# Design review: a minibinder for a GntR domain-containing protein

The binder covers a largely hydrophobic surface on a GntR domain-containing protein from Pseudomonadota. Several helices form one part of that surface, and the C-terminal tail, which mixes nonpolar residues with aspartates, forms the other. All structures and binding effects here are computed rather than measured, and may be mistaken.

Target sequence: MNYDSLRNYFLAAPLIYVATTKLAAAHATQAEIDGLKRVQERFRAAVEGGSVDERVLQNDEFHLAIGKMAHNPYLLPSLCRLLIDHARLGKTFYQPRDERMDAELAEAMQQHEDIIDAIQRRDAEAAGEIVRAHVYLARRNMASYVAPDGVDVPIDF

Starting binder, 93 residues: HLTPEAKKLAKELKAIMKELEKEGATAEEVKKAIVEFIEKNKDSKDAMRLVFRAGFYLMEYGVDFPELLEEHADGDAGEYARKMIKKFKSKLQ

Each mutant is made from the parent, the best design up to that point, and is compared with it. All mutations are in the binder.

## R49H, F56W and D64L

On helix 3, R49 touches target V151 and F56 lies against target R139, M142, A143 and V146. Loop residue D64 touches target Y3. Once the three mutations are made, the predicted interaction is undermined, and the parent stays. The mutant has no reliable placement. Tryptophan may be too large for the site, but its effect is not isolated.

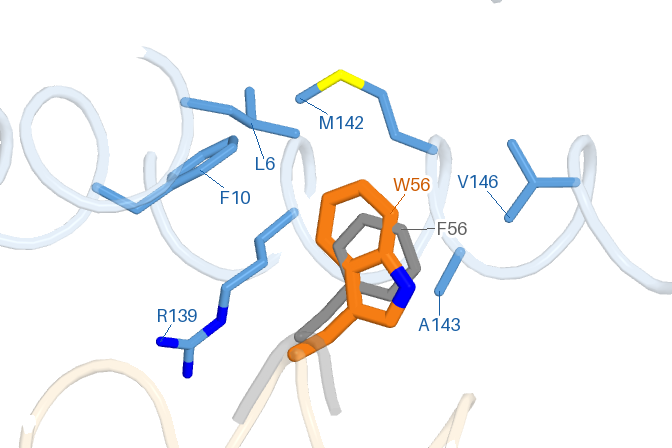
F56W beside target F10, R139, M142 and V146, with the old side chain gray, the new one orange and target residues blue. The close-ups each come from a single predicted structure, whose polar contacts are dashed; the description keeps to bonds found in a majority of the models.

## L2P and M84G

L2, in the N-terminal loop, touches target V153 and I155, while M84 on helix 5 meets target P148. The predicted consequence for complex formation is a gain, and both mutations are kept. P2 now meets target V151 and G84 makes little contact, while binder A10 reaches target V153 and binder K14 forms a salt bridge with target D156. Removing the methionine may give the tail room to settle.

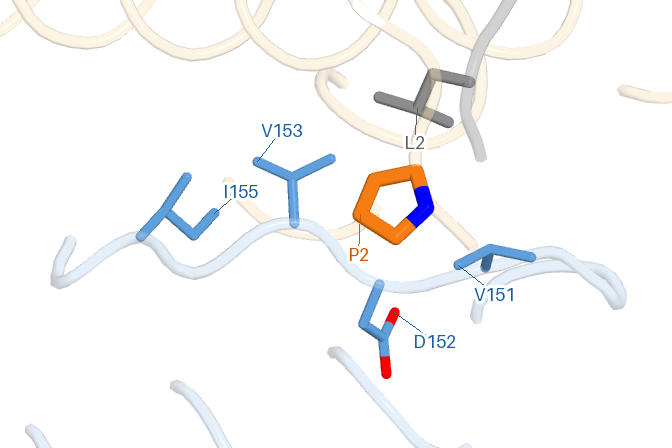
L2P beside target V151, D152, V153 and I155.

## F56E and E60D

F56 sits among target L6, F10, M142 and their neighbors, and E60, a turn along helix 3, pairs with target R139. With these mutations, the binder is expected to bind far less readily, so neither is kept. No dependable complex emerges. Burying a charge in a nonpolar pocket is the likeliest cost, though the shorter aspartate may contribute.

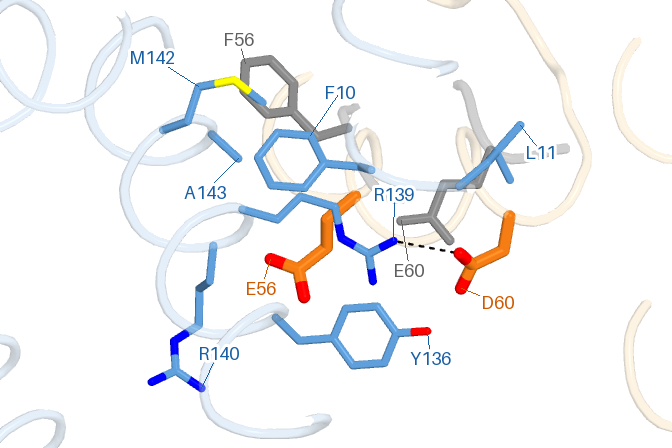
F56E and E60D beside target F10, L11, R139 and M142.

## A10Q, F56Y and D64E

A10 on helix 1 touches target V153, F56 fills its pocket, and D64 grazes target Y3. The predicted effect is that binding gets much weaker, and the parent stays. The mutant cannot be placed with confidence. Both glutamine and the tyrosine hydroxyl bring polar groups to nonpolar contacts, and either could be responsible.

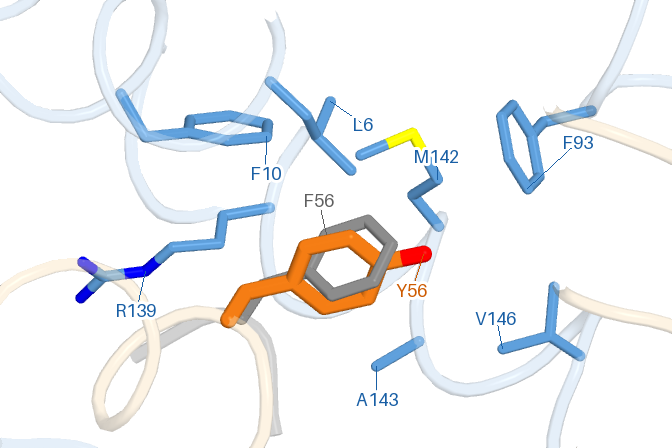
F56Y beside target L6, F10, F93 and M142.

## A10G, F52K and R53I

A10 touches target V153. On helix 3, F52 covers target A147 and P148, and R53 forms a salt bridge with target D152. This combination impairs predicted binding and is dropped. The binder shifts, with I53 against target A147 and V151 and with G10 and K52 scarcely in contact. Binder L13 and K14 lose target F157, suggesting a looser hold on the tail.

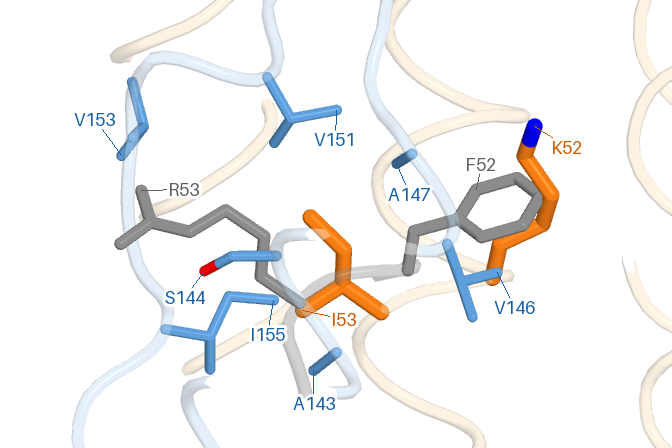
R53I and F52K beside target V146, A147, V151 and V153.

## H1F, D64Q and Y80Q

H1 and D64 only brush the target, whereas Y80 on helix 5 rests on target P148 and D149 and hydrogen-bonds to their backbone. Once these mutations are made, the modelled interaction weakens, and the parent stays. No reliable pose results. Losing the tyrosine is a plausible cause, since it has the most contact to give up.

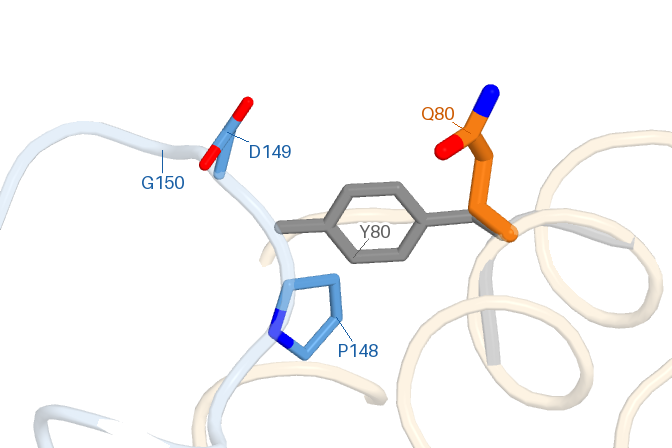
Y80Q, laid onto the parent's pose, beside target P148, D149 and G150.

## Y57Q

Y57 on helix 3 touches target R139 and F157. For complex formation, the computed result is a gain, and this mutant becomes the parent. Q57 retains only target R139, while binder M17 reaches target F157 and binder R53 reaches target S144. Removing the ring may let the surrounding residues fit more closely.

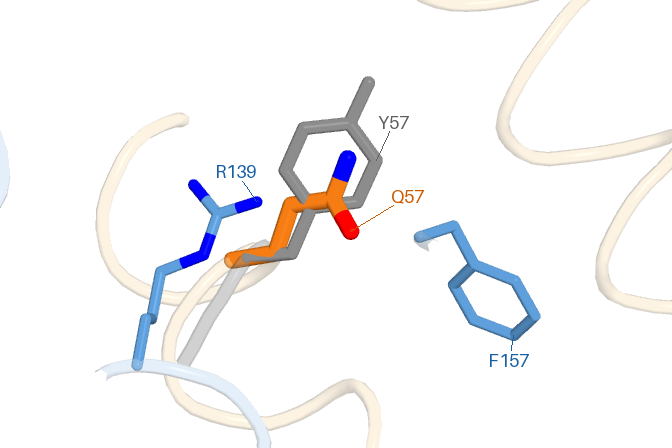
Y57Q beside target R139 and F157.

## H1S, E60L, S90K and K91L

H1 grazes target V151, and E60 pairs with target R139 while lying on target F10 and L11. On helix 5, S90 has no lasting contact and K91 meets target T92 and F93. The mutant is predicted to bind more readily, and all four mutations carry forward.

L60 gives up the salt bridge but keeps the packing, and L91 settles against target L89, T92 and M142. S1 and K90 contribute little contact. The leucines probably suit these nonpolar surroundings better than charged side chains do, although the four effects are not separated here.

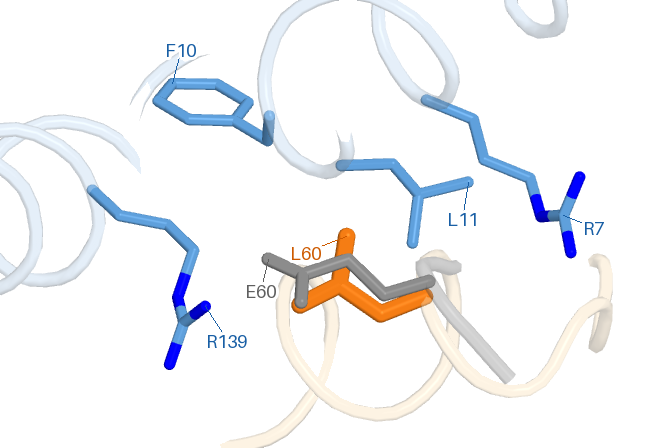
E60L beside target R7, F10, L11 and R139.

## F52L

F52 spans target V146, A147 and P148. The predicted effect of leucine here is weaker binding, so the parent stays. L52 no longer reaches target P148, binder K14 loses target I155 and D156, and binder R53 comes close to the like charge of target R100. Both reduced packing and repulsion may matter.

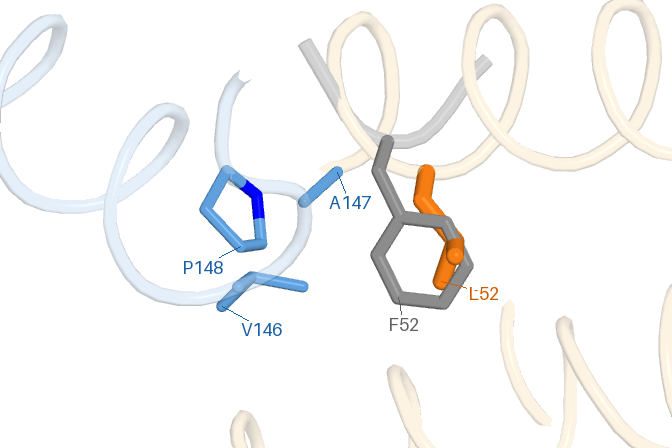
F52L beside target V146, A147 and P148.

## A6L, K7R, L13F and F52L

On helix 1, A6 and K7 graze target V153 and L13 touches target F157, while F52 covers the start of the tail. This set impairs computed binding and is dropped. Binder L6 gains target P154 and F13 adds target I155, but L52 again misses target P148, and binder P2 and A10 lose target V153. The added bulk seems to trade one set of tail contacts for another.

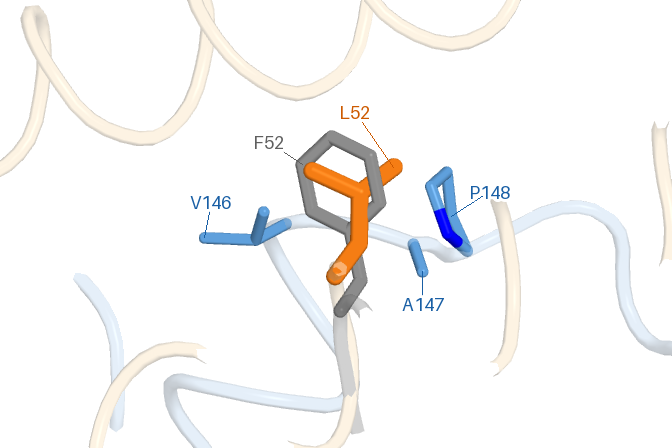
F52L with target V146, A147 and P148.

## A10F, F52V and V63G

A10 touches target V153 and I155, F52 covers target V146 through P148, and loop residue V63 makes a backbone hydrogen bond to target Y3. Once all three are changed, the predicted interaction is severely undermined, and the parent stays. With no trustworthy pose, the cause is uncertain. Crowding at position 10 and lost packing at 52 are both plausible.

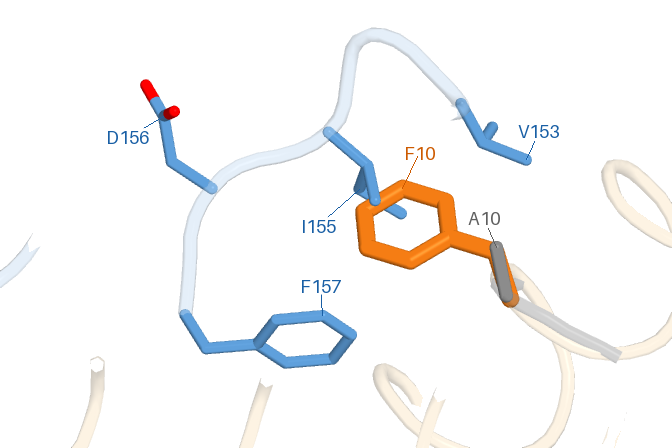
A10F, laid onto the parent's pose, beside target V153, I155, D156 and F157.

## K14W, M17V, F52W and D64F

K14 on helix 1 holds target I155 and the backbone of target D156, and F52 covers target V146 through P148. M17 and D64 make only glancing contact. The predicted consequence for complex formation is a large loss, and nothing is kept. W14 lies along target V153 through I155, but the binder shifts, W52 misses target P148, and binder P2 and A10 lose target V153. The large rings may displace the tail.

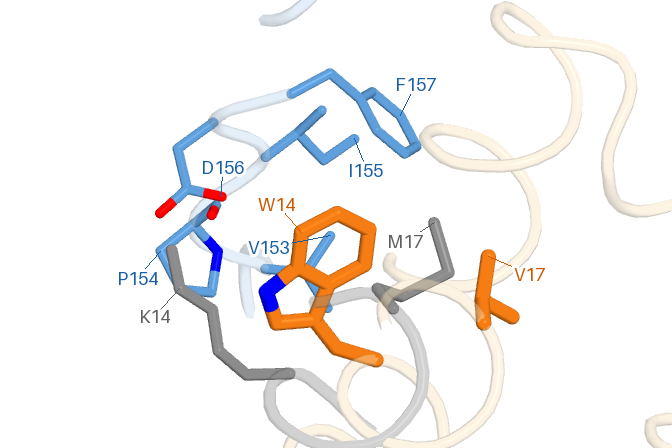
K14W and M17V beside target V153 through F157.

## L60N

L60 lies on target F10, L11 and R139. With asparagine here, the binder is expected to bind less readily, so leucine stays. N60 touches only target L11, and binder Q57 loses a hydrogen bond to target R139. This single mutation suggests that a short polar side chain cannot cover the patch.

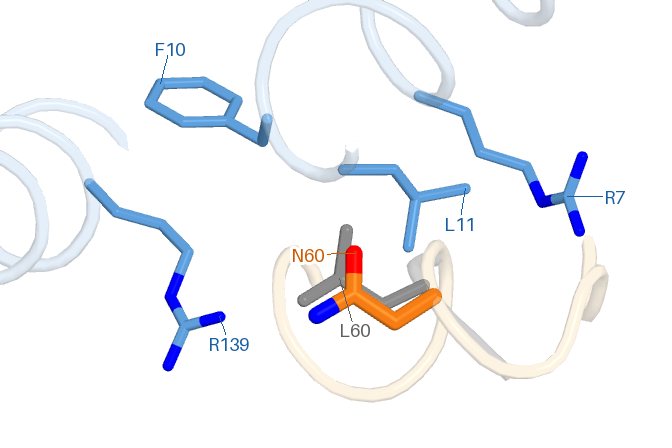
L60N beside target R7, F10, L11 and R139.

## F52L, R53L and K87R

F52 covers target V146 through P148, R53 pairs with target D152, and K87 on helix 5 hydrogen-bonds to the backbone of target Y145 and A147. The expected effect is that binding gets stronger, and all three mutations carry forward.

Both leucines meet target A147, while R87 lies along target Y145, V146 and P148. Binder R49 gains a hydrogen bond to the backbone of target V151. F52L is predicted to be unfavorable alone, so context appears to matter: R87 may cover the proline that L52 misses, and R53L may remove the repulsion seen earlier with target R100.

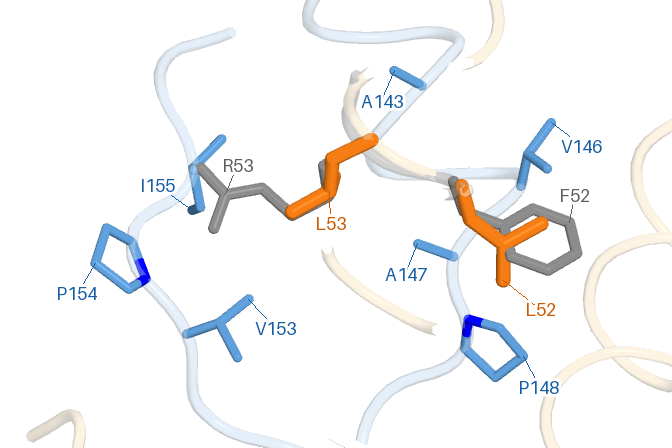
R53L and F52L beside target V146, A147, P148 and V153.

## D46P, V63I and G84L

D46 on helix 3 touches target V153, V63 bonds through its backbone to target Y3, and G84 grazes target V146 and P148. This combination greatly impairs predicted binding and is dropped. I63 keeps its bond, P46 loses contact, and L84 presses on target V146 and A147 as binder L52 and L53 lose that alanine. Leucine may take space the tail needs, and proline may disturb helix 3.

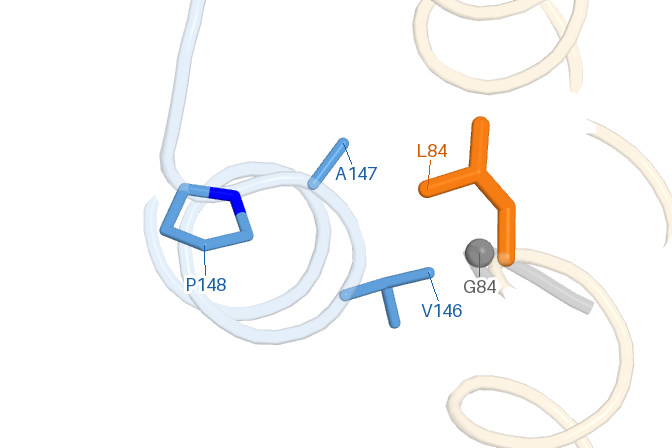
G84L beside target V146, A147 and P148.

## H1S, L2P, F52L, R53L, Y57Q, E60L, M84G, K87R, S90K and K91L together

The best design overall carries these mutations. It is predicted to bind far better than the starting binder, and its interface is modelled with confidence.

Final binder: SPTPEAKKLAKELKAIMKELEKEGATAEEVKKAIVEFIEKNKDSKDAMRLVLLAGFQLMLYGVDFPELLEEHADGDAGEYARKGIKRFKKLLQ

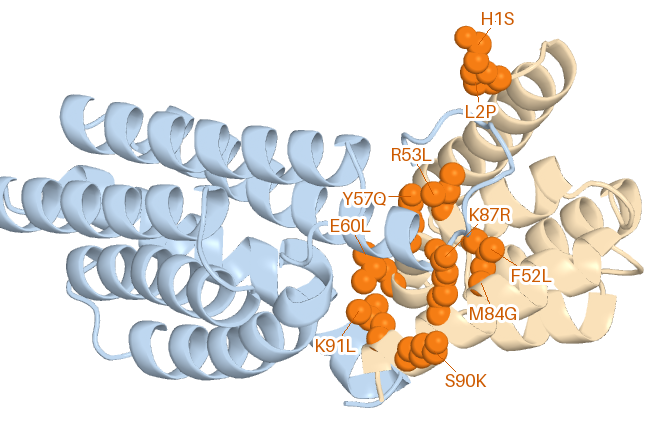
The final complex, with the target pale blue, the binder pale orange and side chains that differ from the start as orange spheres.

On the target's helices, the predictions favor a nonpolar face: binder F56 in the pocket around target F10 and M142, L60 on target F10 and L11, and L91 by target L89. Binder M59, F88 and L92 complete that face but are untested. Every mutant that replaces F56 fares worse, though each has other changes too.

Along the tail, the predictions favor hydrogen bonds to the target backbone from binder K14, R49, Y80 and R87, with P2 packing nearby and small residues at 10 and 84. They prefer glutamine to tyrosine at 57, and accept leucine at 52 only in the company of L53 and R87. They disfavor a short polar residue at 60 and combinations that add bulk to helix 1 or position 84, where new contacts tend to come at the expense of existing ones.